Biochemist: This site on a Pseudomonas nucleotidyltransferase family protein asks an antibody Fv to handle a cluster of aspartates, an aromatic helix face and a stretch of mixed charges all at once.
The target: MNRDRTLNLLEKCKPELGKRFGVVRLALFGSTVRDDARPDSDVDILVAFDGPATSERYFGVQFYLEDLLGSSVDLVTEKALRPELKPFIEAEAMNV
The starting Fv: VH: EVQLVESGGGLVQPGGSLRLSCAASGFTVSLHAMTWVRQAPGKGLEWVSVIYDSGSTYYADSVKGRFTISRHNSKNTLFLQMNSLRAEDTAVYYCARIRRTGSFDVWGQGTTVTVSS VL: DIQMTQSPSSLSASVGDRVTITCRASQSIGANLNWYQQKPGKAPKLLIFAADILYTGAPSRFSGSGSGTDFTLTISSLQPEDFATYYCQQAYTDSTYTFGQGTKLEIK

In silico complex, binder last:
């Protein structure tokens, strides 16, 4: 799935993710945002919640997005961004 | 289902060499960070090496210069080449997949390496 | 390298007890801390990631907490199948990964 289609789907679903799971940030990064993903690449998604990232919220978002996108999702929270990766991820991330 | 299966363990003399394999199914090895972790008999877990989807590699100090992590994309297989083996390398060797969170979410069942005269 | 120290090294507890295992990092690692359960003769299983997110399929009696240098794994009501060794693991850097020495939990 290309970058622009993925961003469009994320933009459309963000309000529902906010209501159901408390999502306040949703961003695309990695090979999909660079538009060089292979068909079997994971879609890398950065997320933030309005409260604790509970298992229900985290996996609720992950499974929702996997169903919506038809691809495996590697979901990472802002609090779990590793310091060595954070500058590079934030520089390429596209928020919706 | 996602699965990892290690093979290639065995008995080897000190100074010898061995190559471990980790066959993956349900996902593509070259698109993920992949790692080796070992556990000596009765001891804890010790991280050994990682290879990233970029091809970058890193090693624990205890194995640096002796072990090489690699992958073969068409076989969907991770490898660990172990040279100049020592008695302290005796362990069960696990391969695992690493998520962006740095968590090891899929593990193989391990293959045993015994370094003994 | 970032050293991870677990406490206690071993403990025994009764079914139904609340059990707490601690992990201390030699420097601040934020929330980049994972917990694994390993039963004898088996590979480790991911139990908790990002300090406090329970992995899918793990029992709800397990919880994680902490940030910075001090982390806790809690079992709210110990069950017989929880006999295992528990490991913490830092994921702060992408060039090294460090496990704690493990905590062996024995059921009375």
């Amino acid at each position: 799935m290309n970058r622009d289609r993925t961003l469009n789907l994320l933009e459309k679903c963000k309000p529902e993710l906010g209501k159901r799971f408390g999502v306040v940030r949703l961003a695309l990064f990695g090979s999909t945002v660079r538009d060089d993903a292979r068909p079997d690449s994971d879609v890398d998604i950065l997320v933030a919640f309005d409260g604790p990232a509970t298992s229900e919220r985290y996996f609720g978002v992950q499974f929702y997005l996997e169903d919506l996108l038809g691809s495996s999702v590697d979901l990472v929270t802002e609090k779990a961004l590793r310091p060595e990766l954070k500058p590079f991820i934030e520089a390429e991330a596209m928020n919706v | 289902e996602v699965q990892l299966v290690e093979s290639g363990g065995g008995l080897v003399q000190p100074g010898g060499s061995l190559r471990l394999s980790c066959a993956a199914s349900g996902f593509t090895v070259s698109l993920h960070a992949m790692t080796w972790v070992r556990q000596a008999p009765g001891k804890g877990l010790e991280w050994v090496s990682v290879i990233y989807d970029s091809g970058s590699t890193y090693y624990a100090d205890s194995v640096k210069g002796r072990f090489t992590i690699s992958r073969h994309n068409s076989k969907n297989t991770l490898f660990l080449q172990m040279n100049s083996l020592r008695a302290e390398d005796t362990a069960v060797y696990y391969c695992a997949r690493i998520r962006r969170t740095g968590s090891f979410d899929v593990w193989g069942q391990g293959t045993t390496v015994t370094v003994s005269s | 390298d970032i050293q991870m120290t677990q406490s206690p090294s071993s403990l025994s507890a009764s079914v139904g007890d609340r059990v707490t295992i601690t992990c201390r990092a030699s420097q601040s690692i934020g929330a980049n801390l994972n917990w694994y359960q390993q039963k004898p003769g088996k590979a480790p299983k991911l139990l908790i990631f990002a300090a406090d997110i329970l992995y899918t399929g793990a029992p709800s009696r397990f919880s994680g907490s902490g940030s910075g240098t001090d982390f806790t794994l809690t079992i709210s009501s110990l069950q017989p199948e929880d006999f295992a060794t528990y490991y913490c693991q830092q994921a702060y850097t992408d060039s090294t990964y460090t496990f704690g020495q493990g905590t062996k939990l024995e059921i009375k």

Structural biologist: Every structure and every shift in binding here is computed, not measured. Numbering runs sequentially along each chain. I call antibody residues heavy-chain or light-chain, and all others belong to the target. Each mutant is compared with the template, the best design so far.

Biochemist: Heavy-chain L31 in CDR-H1 rests against D40, and light-chain A91 in CDR-L3 grazes R82. What does heavy-chain L31Y with light-chain A91D do?

Structural biologist: Computed binding goes down sharply. No reliable pose emerges, so I cannot say whether the added bulk or the added charge is responsible.

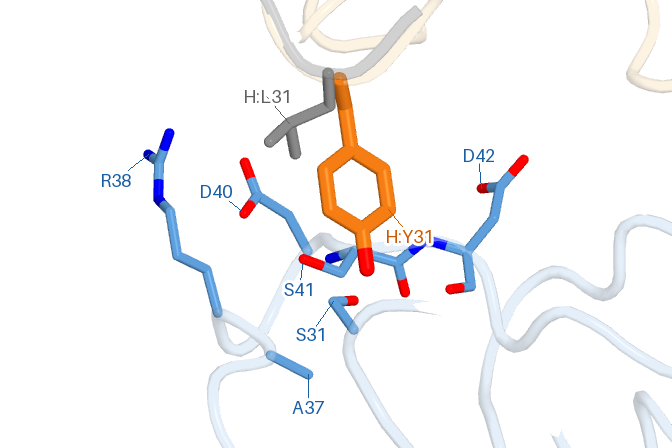
Heavy-chain L31Y laid onto the template's pose near target R38, D40 and D42, with the old side chain gray, the new one orange and target residues blue. In every panel, a dashed line is a polar contact in that particular model; the discussion ignores those that don't recur across predictions.

Biochemist: Light-chain Y97 in CDR-L3 hydrogen-bonds to R82. What about Y97R?

Structural biologist: Predicted binding is weaker. The new arginine sits near R82, so repulsion probably replaces the hydrogen bond. Light-chain D94 gains a salt bridge to R82, apparently too little to compensate.

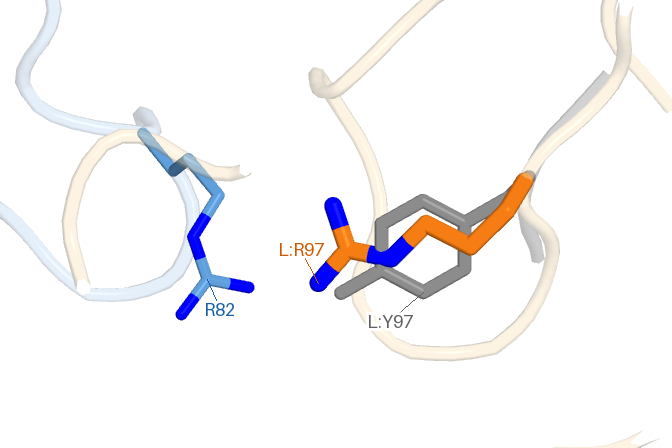
Light-chain Y97R beside target R82.

Biochemist: Light-chain Y55 in CDR-L2 lies against F59. Light-chain D94 in CDR-L3 presses on the like-charged E84 and makes a backbone hydrogen bond to it. And Y55E/D94P?

Structural biologist: The pair is predicted to diminish binding. The glutamate hardly reaches F59, and the proline contacts E84 and L85 without the hydrogen bond. Heavy-chain R99 also loses its hold on D42, V73 and D74. Either the lost aromatic contact or proline's missing backbone NH could matter.

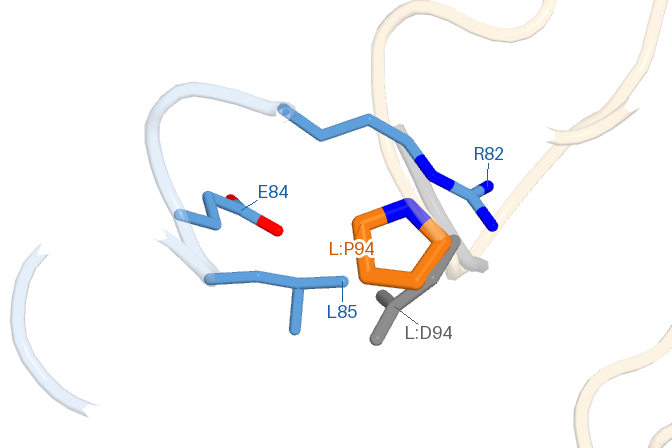
Light-chain D94P with target R82, E84 and L85.

Biochemist: Heavy-chain T101 in CDR-H3 brushes Y58, L75 and V76, while light-chain T93 leans on E84. How does heavy-chain T101D with light-chain T93S fare?

Structural biologist: Computed binding goes up, and this becomes the template. The aspartate lies loosely by A80 and R82, where its charge may help. Light-chain S93 and A91 form backbone hydrogen bonds to R82, and light-chain Y97 settles against it. Heavy-chain R99 trades D42, V73 and D74 for a hydrogen bond to Y58. A better-held R82 may explain the gain, but neither mutation is isolated.

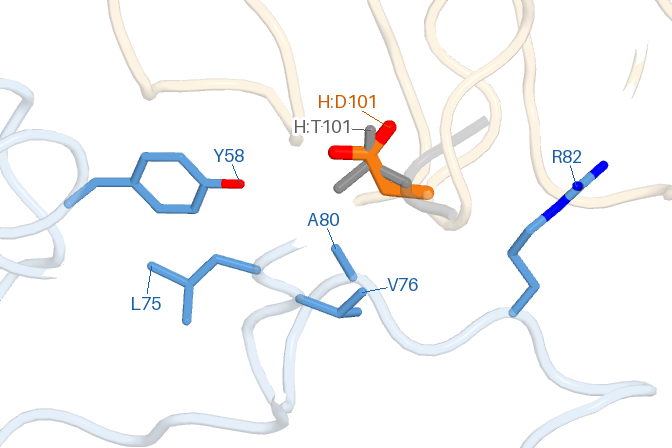
Heavy-chain T101D among target Y58, L75, V76, A80 and R82.

Biochemist: Heavy-chain S56 in CDR-H2 has no consistent target contact. Does S56N matter?

Structural biologist: Predicted binding is about the same. The asparagine finds no steady partner either, so the template stays.

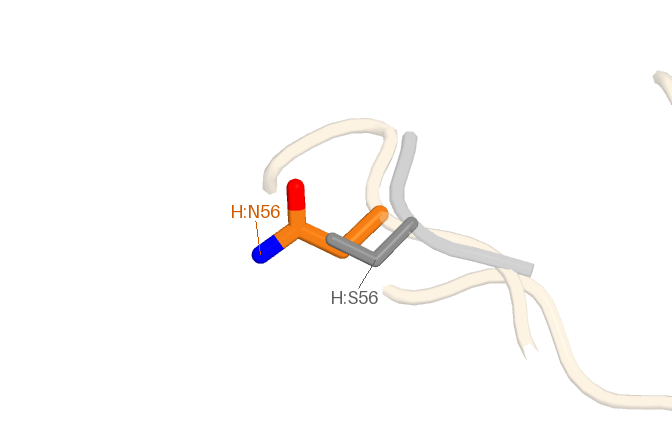
Heavy-chain S56N, with no target residue close enough to draw.

Biochemist: Light-chain T56 touches F59, and light-chain D94 still lies against E84. What comes of T56Q/D94G?

Structural biologist: Computed binding hardly moves. The glutamine reaches both F59 and F63, and the glycine makes a backbone hydrogen bond to E84. Relief from repulsion might be offset by lost side-chain packing. Neither mutation is kept.

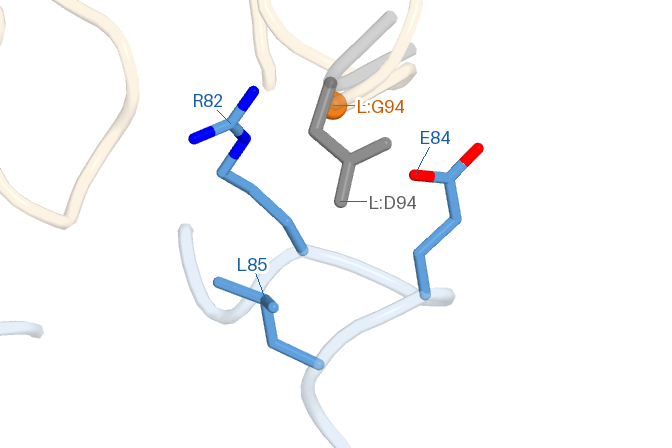
Light-chain D94G near target R82, E84 and L85.

Biochemist: Light-chain Y92 in CDR-L3 sits against P83. And Y92W?

Structural biologist: Predicted binding holds level. Tryptophan covers the same proline, so either ring seems to serve, and tyrosine stays.

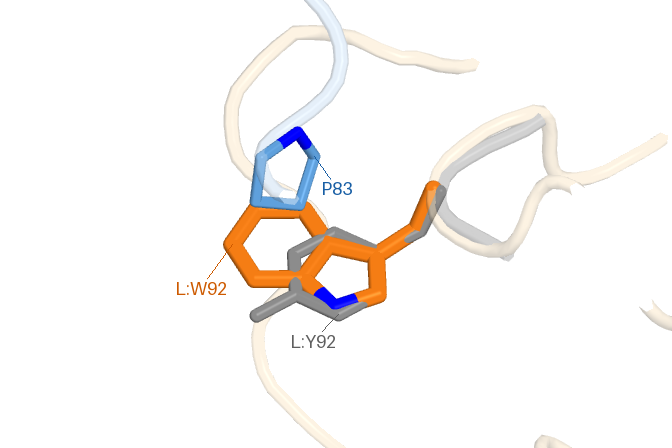
Light-chain Y92W against target P83.

Biochemist: What about light-chain T56S alone, at that contact with F59?

Structural biologist: There is no real change in computed binding. Serine still touches F59, suggesting that threonine's methyl adds little. The template is unchanged.

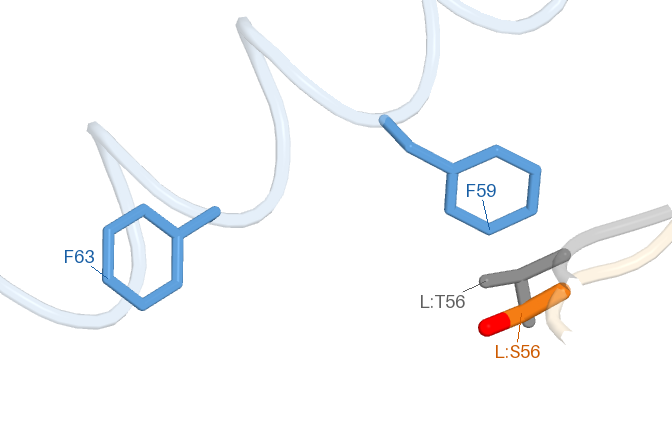
Light-chain T56S beside target F59 and F63.

Biochemist: Heavy-chain R99 in CDR-H3 now hydrogen-bonds to Y58. What does R99K do?

Structural biologist: It is predicted to boost binding and is carried forward. The lysine lies against D74 and forms a salt bridge with it, while heavy-chain H32 gains a hydrogen bond to D42. Both residues are cations, so the benefit probably comes from how lysine fits the acidic patch.

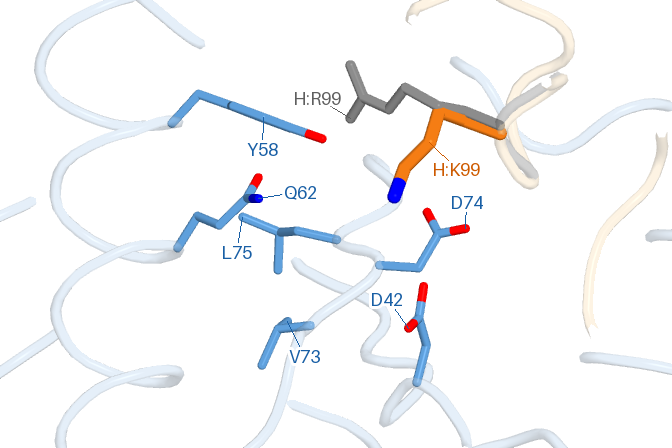
Heavy-chain R99K among target D42, Y58, Q62 and D74.

Biochemist: Heavy-chain L31 still rests on D40. How about L31N?

Structural biologist: Predicted binding is essentially unchanged, so leucine remains. The asparagine hydrogen-bonds to R38 and D40, and heavy-chain S30 to R38, but heavy-chain H32 loses D42. The new bonds may simply replace bonds to water.

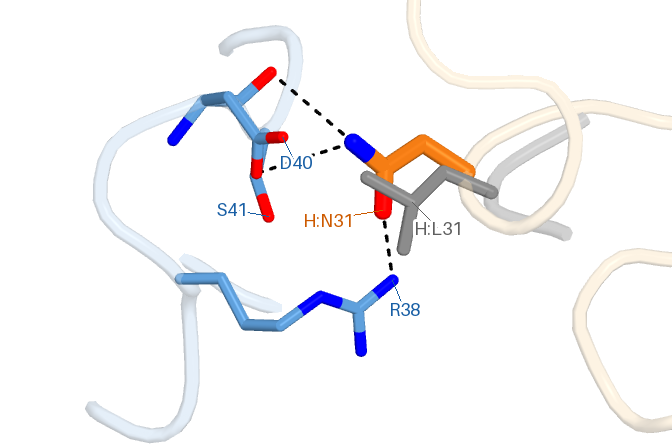
Heavy-chain L31N with target R38, D40 and S41.

Biochemist: Heavy-chain D101 skims V76, A80 and R82, and light-chain S95 just reaches E84. What follows from heavy-chain D101N with light-chain S95V?

Structural biologist: Computed binding goes down. The asparagine's contacts remain light, the valine has no steady contact, and light-chain D94 loses its packing and backbone bond to E84. Losing the charge near R82 could be costly, as could disturbing CDR-L3.

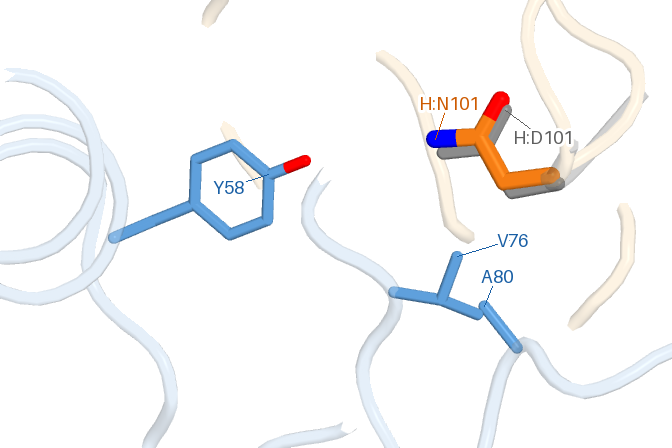
Heavy-chain D101N near target Y58, V76 and A80.

Biochemist: Light-chain F49, a framework residue, lies against Y58 and F59. Suppose light-chain F49V joins heavy-chain D101F, at that loose contact with V76, A80 and R82?

Structural biologist: Predicted binding is far weaker, with no dependable pose to inspect. Valine may leave the aromatic face uncovered, or phenylalanine may crowd the aspartate's place.

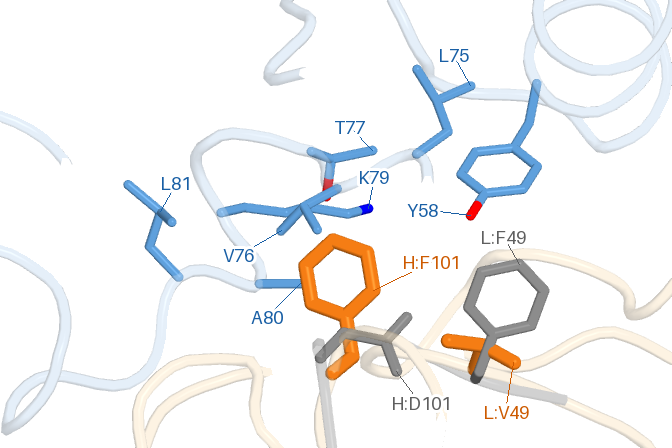
Heavy-chain D101F and light-chain F49V laid onto the template's pose near target Y58, V76, K79 and A80.

Biochemist: Light-chain D94 has its backbone bond to E84, with the two acids close together. What does D94I do?

Structural biologist: Computed binding goes up, giving a new template. Isoleucine keeps the bond and nestles against R82, E84 and L85, while light-chain A50 gains a backbone hydrogen bond to K79. The glycine mutant also lacked the charge and the proline mutant also lacked the bond, and neither gained, though both carried a second mutation. I infer that this position favors nonpolar packing together with the backbone bond.

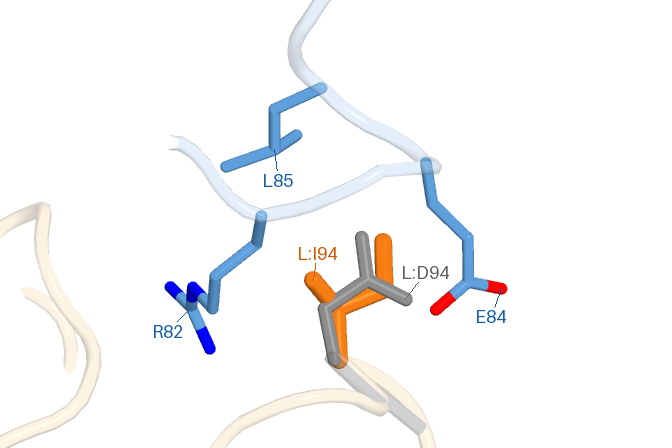
Light-chain D94I with target R82, E84 and L85.

Biochemist: Heavy-chain T28 hydrogen-bonds to D40, and light-chain N32 in CDR-L1 to the backbone of A80. And heavy-chain T28S with light-chain N32D?

Structural biologist: Together they are predicted to diminish binding greatly. Serine keeps the D40 bond, but the aspartate only skirts K79 through P83, and light-chain A50 loses its bond to K79. I suspect N32D, since aspartate cannot donate a hydrogen bond to a backbone carbonyl as asparagine can, but it is not tested alone.

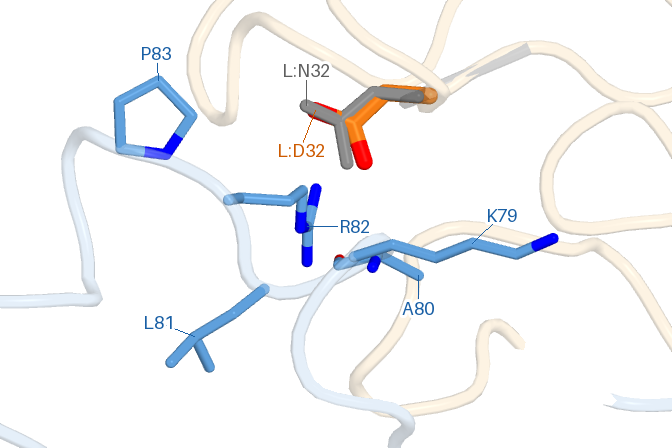
Light-chain N32D along target K79, A80, L81, R82 and P83.

Biochemist: Light-chain S93 now only grazes R82 and E84. What if it reverts, as S93T?

Structural biologist: Predicted binding stays much the same, and serine is retained. Threonine makes equally faint contacts. That hints that heavy-chain T101D drove the earlier paired gain, although the template has since changed.

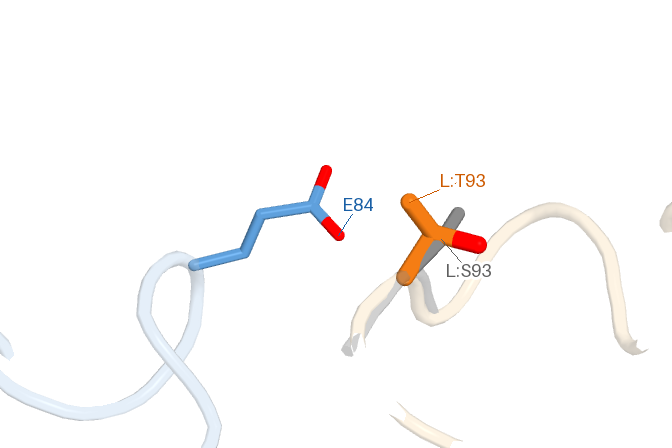
Light-chain S93T near target E84.

Biochemist: Light-chain I94 sits against R82, E84 and L85. What about I94V?

Structural biologist: Computed binding is comparable, and isoleucine stays. Valine keeps all three contacts and the backbone bond, so a smaller branched side chain seems sufficient. The bond from light-chain A50 to K79 disappears at no evident cost.

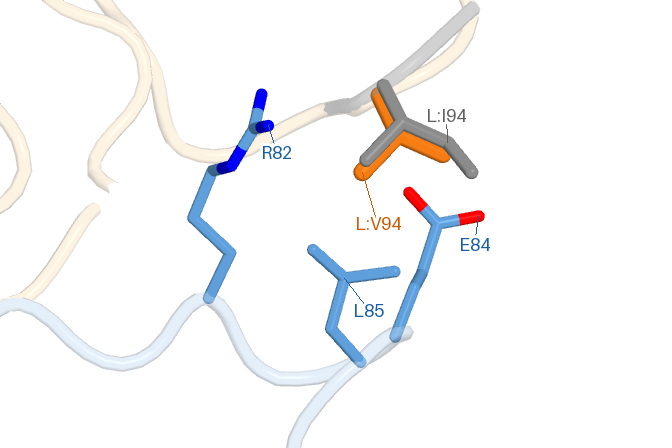
Light-chain I94V beside target R82, E84 and L85.

Biochemist: Which design is best overall?

Structural biologist: The one with heavy-chain R99K/T101D and light-chain T93S/D94I. Its predicted binding is far stronger than the starting design's, and the interface is modelled with confidence.
Its sequence: VH: EVQLVESGGGLVQPGGSLRLSCAASGFTVSLHAMTWVRQAPGKGLEWVSVIYDSGSTYYADSVKGRFTISRHNSKNTLFLQMNSLRAEDTAVYYCARIKRDGSFDVWGQGTTVTVSS VL: DIQMTQSPSSLSASVGDRVTITCRASQSIGANLNWYQQKPGKAPKLLIFAADILYTGAPSRFSGSGSGTDFTLTISSLQPEDFATYYCQQAYSISTYTFGQGTKLEIK

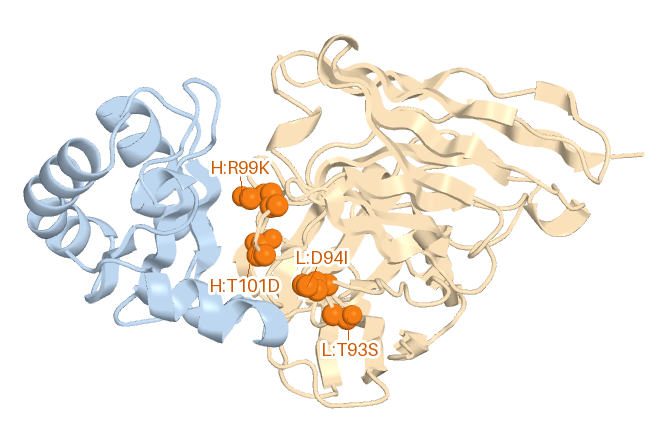
The final complex, with the target pale blue, the Fv pale orange and the side chains that differ from the start as orange spheres.

Biochemist: So what does this target want?

Structural biologist: At the acidic patch, the predictions favor cations: heavy-chain K99 against D74, and heavy-chain R100, never varied, in a salt bridge with D44. Heavy-chain T28 hydrogen-bonds to D40. Light-chain F49, I53 and Y55 cover Y58 and F59 with aromatic and nonpolar side chains.

Along K79 through L85, they favor a branched hydrophobe at light-chain 94, an aromatic ring at light-chain 92, hydrogen bonds from light-chain N32 and Y97, and probably aspartate at heavy-chain 101. Light-chain D52 pairs with K79.

They argue against a cation at light-chain 97 beside R82 and an acid at light-chain 94 beside E84. Less certainly, because the evidence comes from paired mutations, they disfavor removing the rings at light-chain 49 and 55 or replacing the amide at light-chain 32 with an acid.